# Shaping a nanobody against CcmA

The target was the cell shape determination protein CcmA from Bacteroidota. The modelled binding site lay mostly across its beta strands, with charged residues around a hydrophobic patch.

Target sequence: MKKKVGVMADSPDRLNVIVEGSKIIGDFIAESNVRIDGEIQGNVSSSAKIVIGQTGTITGNLICADADVEGRIEGTLKVEGLLTLRSKAKVTGEIVTAKIQIEEGAEFSGQCKMSNFSSETATSRSKENSLQEDVVY

Starting nanobody: EVQLVESGGGLVQPGRSLTLSCAASGFISDNDFMGWYRQAPGKQRELVAAILVVVTIYADSVKGRFTISRDNAKNSIYLQMNSLRPEDTALYYCARESWNPGRGYDVVWGQGTQVTVSS

Modelled complex:
Amino acid sequence: MKKKVGVMADSPDRLNVIVEGSKIIGDFIAESNVRIDGEIQGNVSSSAKIVIGQTGTITGNLICADADVEGRIEGTLKVEGLLTLRSKAKVTGEIVTAKIQIEEGAEFSGQCKMSNFSSETATSRSKENSLQEDVVY
Amino acid sequence: EVQLVESGGGLVQPGRSLTLSCAASGFISDNDFMGWYRQAPGKQRELVAAILVVVTIYADSVKGRFTISRDNAKNSIYLQMNSLRPEDTALYYCARESWNPGRGYDVVWGQGTQVTVSS
């Protein structure tokens, strides 16, 4: 990111906070870092980092650059970079992320798919000869 | 019900560009993920790019080269693929992914469009 100014992925001076006791029914869309200590029923979208505090609850979908979860999420998470599940995190649903860090005690139920399969080192070597298994899916 | 139709695939030389289109028939909620996935022979289907409302993410292998975009007036999403490499050869799928309380996760797939990058 060369010319974008004000991107808070690397800056602490821009933060949206949904405090405990708040409830949003609908979408929350930001370009800043977001800390959620309240409840959101809907989608949470940020081009930066999302932090779900211990009291935070998301029911819906989450997309962001990086995520740090201590609270509860029920839905689909797509994280471009690092997803961290802290020790009290409870996540149910689908996860797609490039990297995942799971602290002892975190609970996850569902599927997790890593988005970084691009290493060409010694993967699937025997498939060099296979004809395409064309899947018109 | 929503149906997704991809187009724009083909055979291209390395270093060239290609634009994929995905036209939706039916309503697509801003609350749903829209995205592009790909599956190369012998490999698992993998995420290429996704968009939710206006926020986008990309797989590391395509970041900086590919761009997902959305045109609500045409009920379509696109994948601009620049600097194509042989490793990008795959069947590319458009997907709408939704999650609903009580119903859980649901996905609609297109039939796919083939992209082949070779000399």

Numbering is sequential along each chain and follows no antibody scheme. All structures and binding effects here were computed, and only experiments could confirm them.

At the start, the binder's CDR2 loop covered target I29 and I63, while CDR1 met target N43 and N61. Binder Y37 and E97 held target K78, and W99 in CDR3 lay over target G60 and G75. Each round changed the best design so far, called the parent sequence.

## CDR2 and its surroundings

Round 1 introduced V54G/V55I/G102P/D106S, and the predicted consequence for complex formation was a large loss. Binder V55 had rested on target S45, S46 and I63, while the other three residues made little or no contact. The variant could not be placed reliably, and no single change could be blamed.

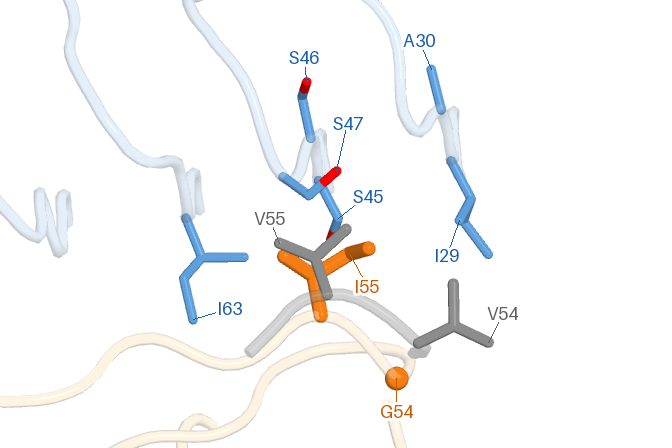
V55I/V54G near target I29, S45, S46 and I63, with old side chains gray, new ones orange and target residues blue. Throughout, dashed lines are the polar contacts of just the one model drawn; only those that persist from model to model count as bonds in the text.

In the presence of I57F in round 2, predicted binding fell sharply. Binder I57 had fitted against target I63, K78 and E80. No convincing complex emerged, perhaps because this parent sequence accommodated the larger ring poorly.

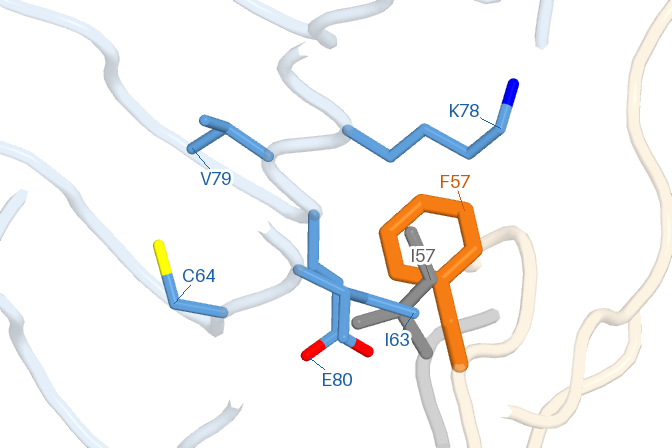
I57F beside target I63, K78 and E80.

Given N31S/V53Y/Y58F/Y105R in round 3, the binder was expected to bind better. Binder Y53 kept valine's contact with target I29 and also reached D27, packing against it and forming a hydrogen bond. Binder F58 preserved a backbone hydrogen bond to target E80, while S31 gave up asparagine's hydrogen bonds. Binder R105 lay against target E94, though near the like charges of K78 and K113. The four changes shared the credit and entered the parent sequence together.

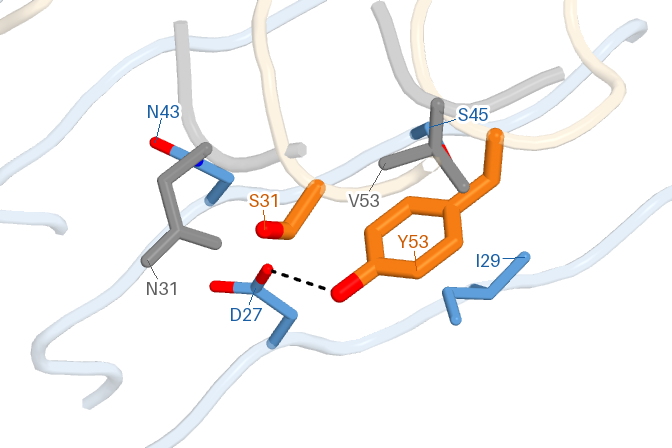
V53Y/N31S with target D27, I29 and N43.

## Across the three binding loops

Round 4 brought Y53W/F58Y/W99Q/R105E and a large loss in computed binding, with no dependable placement. The changes removed the binder's hydroxyl near target D27 and its ring over G60 and G75, and put an acid where it might repel target E94. Any of these could have contributed.

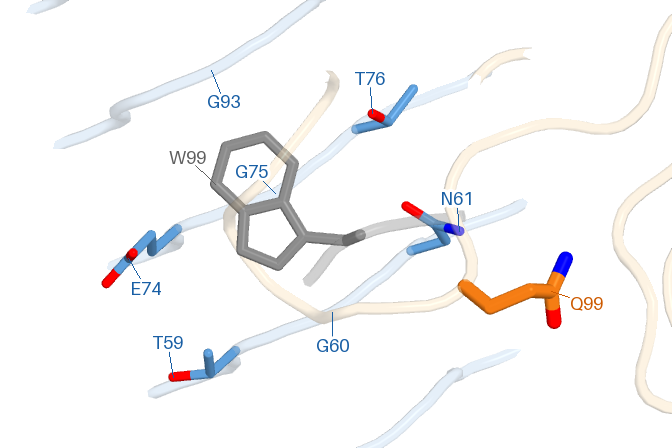
W99Q, laid onto the earlier design's pose, near target G60, E74, G75 and G93.

With F33Y/I57L/W99S/R105H in round 5, modelled binding appeared greatly diminished. Binder F33 and I57 had both touched target I63 and K78, and serine offered little of W99's broad surface. The complex was too uncertain to show which contacts survived.

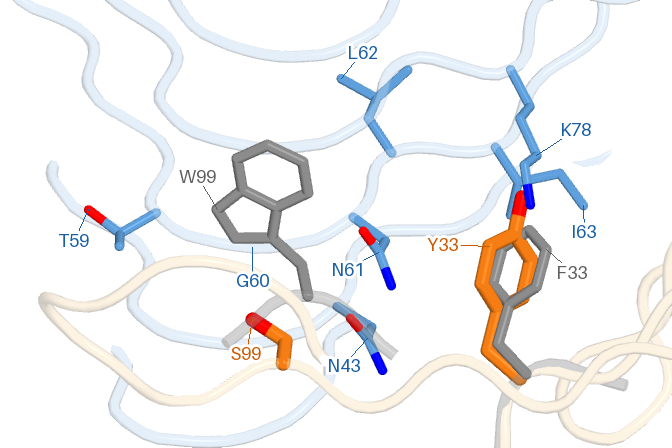
W99S/F33Y with target G60, N61, I63 and K78.

Given F33N/I51G/Y53F/V55A in round 6, the binder was predicted to bind far worse. Three side chains near target I63 shrank, and binder residue 53 lost the hydroxyl suited to target D27. Poorer packing was plausible, but no trustworthy structure supported that inference.

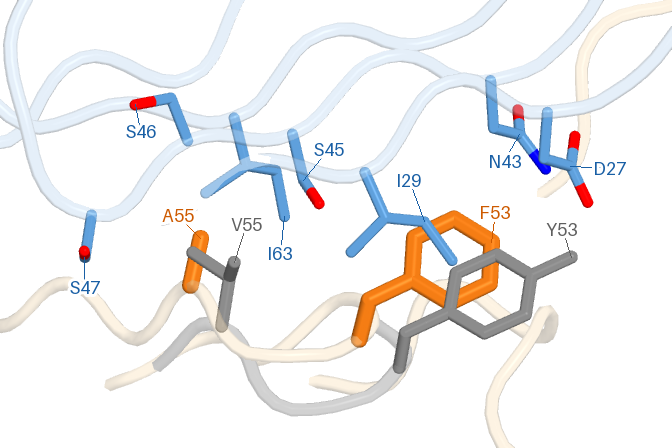
V55A/Y53F near target D27, I29, S45 and I63.

Round 7 made L52Y alone, and the computed result was a large loss. Binder L52 had nestled against target N43, S45 and I63. The variant found no clear position on the target, suggesting that a bulky, rigid ring fitted this spot poorly.

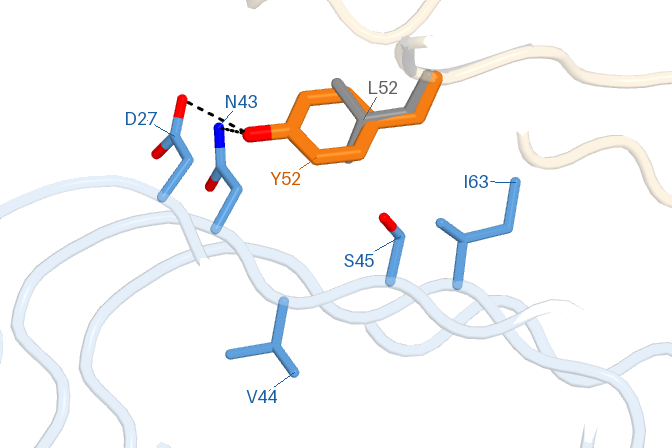
L52Y beside target N43, S45 and I63.

## CDR3 on the target's strands

In the presence of W99N in round 8, predicted binding dropped steeply, leaving no reliable complex. Binder W99 had covered target G60, E74, G75 and G93. Glycines leave the backbone open to a flat ring, and small, polar asparagine probably could not cover that surface.

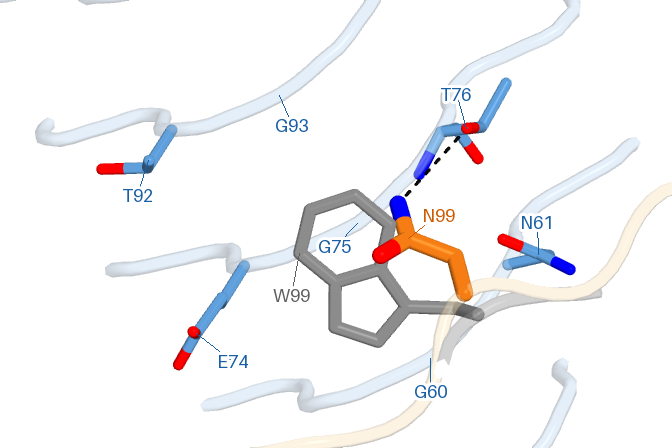
W99N with target G60, E74, G75 and G93.

Given S98R in round 9, the binder was expected to bind better, and the change joined the parent sequence. Serine and arginine both only grazed target N61, so their direct contacts did not explain the gain. Binder P101 newly touched target T59, possibly reflecting a small shift of the loop.

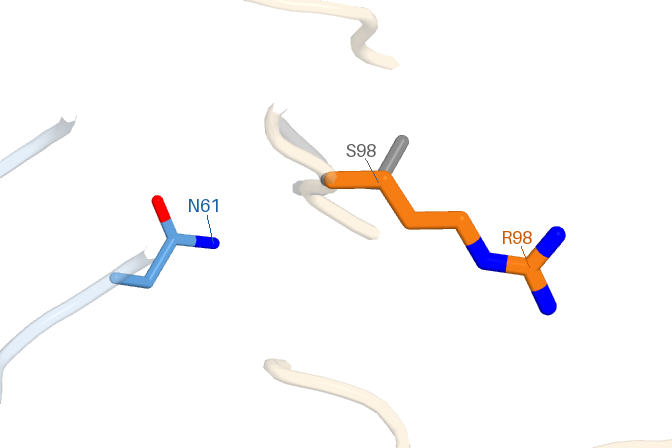
S98R near target N61.

Round 10 tried W99Y, with a predicted loss for complex formation. Tyrosine still covered target G60 and G75, hydrogen-bonded to the E74 side chain and picked up T59. However, it lacked tryptophan's contact with target G93 and its hydrogen bond to the E74 backbone, which may have mattered in this parent sequence.

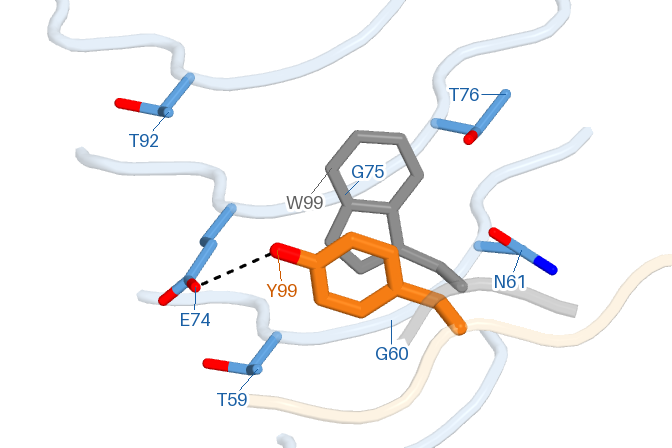
W99Y beside target T59, G60, E74 and G75.

With R105Y in round 11, modelled binding appeared diminished. The restored tyrosine still touched target E94 but could not make the salt bridge that arginine formed in this parent sequence. That attraction probably outweighed the nearby positive charge of target K78, although contacts also shifted elsewhere, and binder E97 lost its backbone hydrogen bond to target N61.

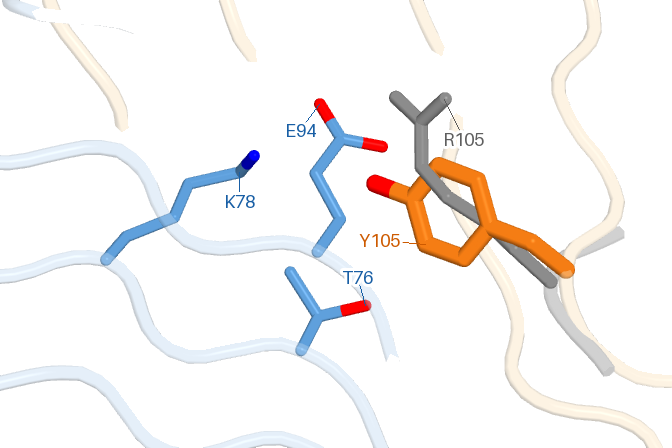
R105Y with target T76, K78 and E94.

Given P101H in round 12, the binder was predicted to bind worse. Both residues leaned on target T59, so the contacts offered no explanation. Proline restricts the backbone and may have helped hold CDR3 in shape.

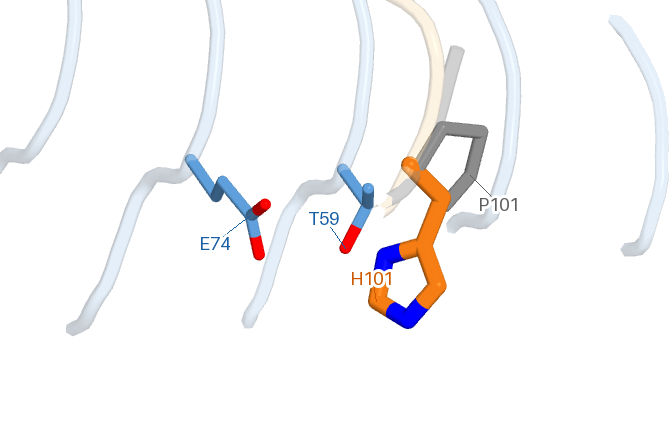
P101H near target T59 and E74.

## The acidic edges of the CDR2 site

Round 13 combined Y53R/F58D/A59L/R98Q, and the computed consequence was a large loss. The changes removed the binder's ring from target D27 and I29, put an acid at a position near target E80 and replaced binder R98. Their effects could not be separated, and the variant had no credible placement.

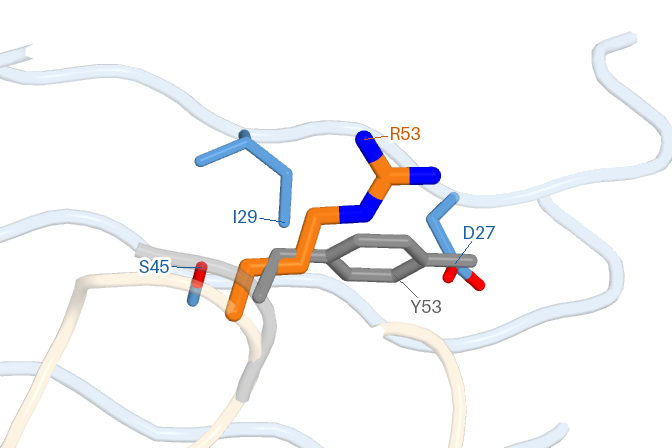
Y53R with target D27, I29 and S45.

In the presence of I57F in round 14, predicted binding appeared essentially unaffected, and the parent sequence kept isoleucine. The ring retained the old contacts and added target V79 and V96, perhaps offset by lost hydrogen bonds from binder Y37 to target K78 and from binder E97 to target N61. The contrast with round 2 showed how much a change could depend on the surrounding sequence.

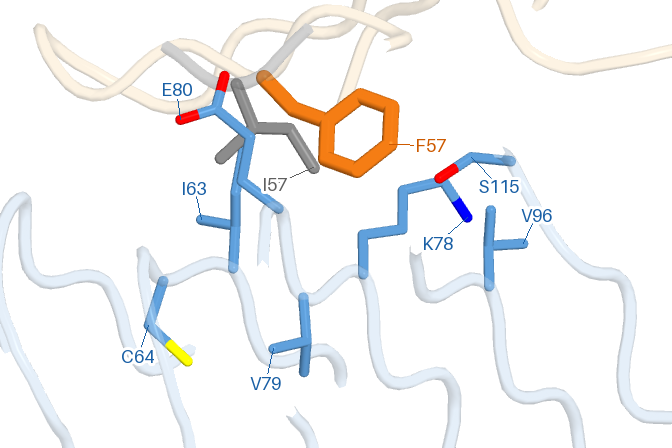
I57F among target I63, K78, V79, E80 and V96.

Given Y53R alone in round 15, the binder was expected to bind far worse. Arginine formed a salt bridge with target D27 and still touched I29, but the packing against D27 disappeared, as did binder V55's contact with target S47. A matching charge apparently could not replace the fit of tyrosine.

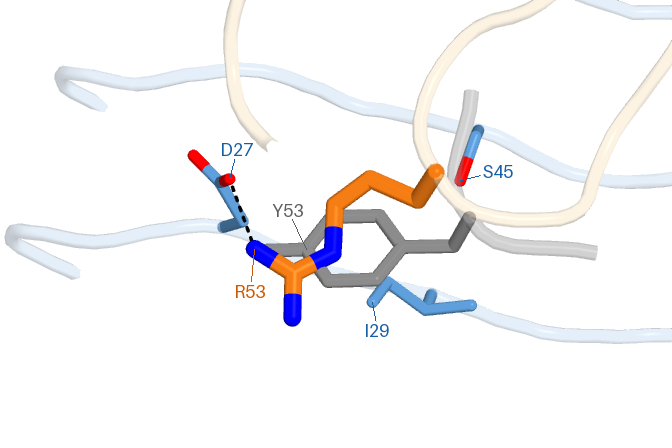
Y53R beside target D27, I29 and S45.

## The central strands and the glycine patch

Round 16 introduced F33T, with a predicted gain, and the change entered the parent sequence. Phenylalanine had touched target N61, I63 and K78, whereas threonine kept only K78. Binder L52 also lost contact with target N43. These losses did not explain the improvement, though threonine's preference for beta structure may have suited the binder's backbone.

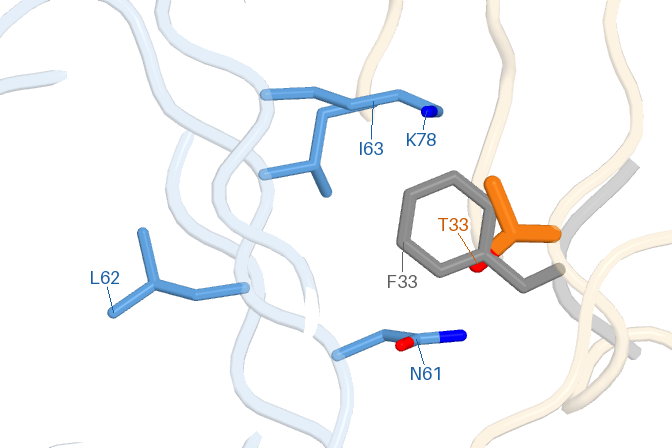
F33T near target N61, I63 and K78.

With L52D in round 17, computed binding appeared greatly diminished, and no well-defined complex remained. Binder L52 had lain against target S45 and I63. Aspartate probably sacrificed that packing and placed a charge against hydrophobic surface, where shedding water is costly.

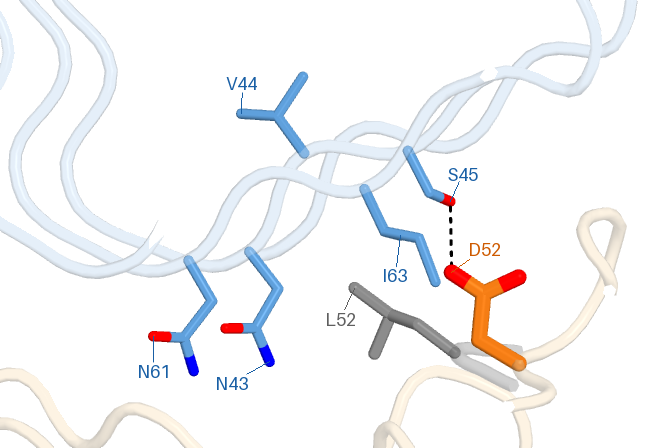
L52D with target N43, S45 and I63.

Given W99Y in round 18, the binder was expected to bind about as well as before, and tryptophan stayed. As in round 10, tyrosine gained target T59 but lost G93 and the E74 backbone hydrogen bond. This time binder D60 also packed against and hydrogen-bonded to target N116, which may have compensated.

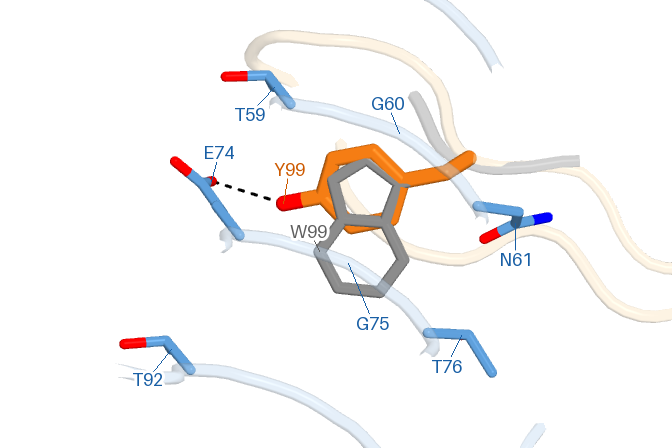
W99Y near target T59, G60, E74 and G75.

## The whole interface

The best design came from round 16 and carried N31S/F33T/V53Y/Y58F/S98R/Y105R. It was predicted to bind far better than the start, with moderate confidence in its modelled interface.

Final sequence: EVQLVESGGGLVQPGRSLTLSCAASGFISDSDTMGWYRQAPGKQRELVAAILYVVTIFADSVKGRFTISRDNAKNSIYLQMNSLRPEDTALYYCARERWNPGRGRDVVWGQGTQVTVSS

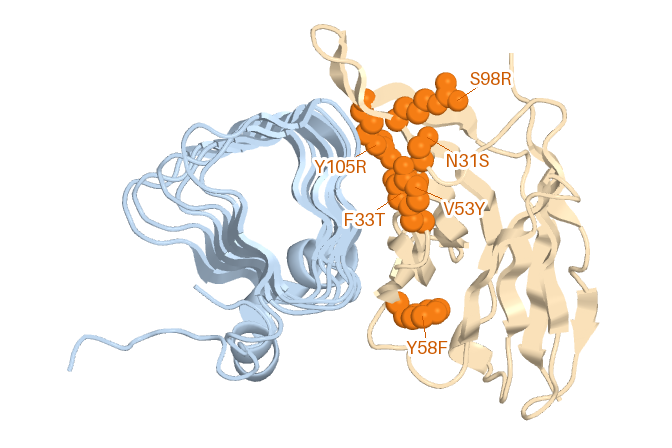
The final complex, with the target pale blue, the binder pale orange and side chains that differ from the start as orange spheres.

The predictions favored a binder that covered target I63 with aliphatic L52, V55 and I57, and met target D27 and I29 with the ring and hydroxyl of Y53. Over the target's glycines they favored an aromatic residue at binder position 99, with tryptophan more dependable than tyrosine. Binder E97 and R105 supplied opposite charges for target K78 and E94. Binder T33, R98 and P101 were also preferred, for reasons the contacts left unclear.

The predictions argued against tyrosine or aspartate at binder position 52, arginine at 53 and a small polar residue at 99. Phenylalanine at 57 was at best neutral, and its predicted effect depended on the rest of the binder.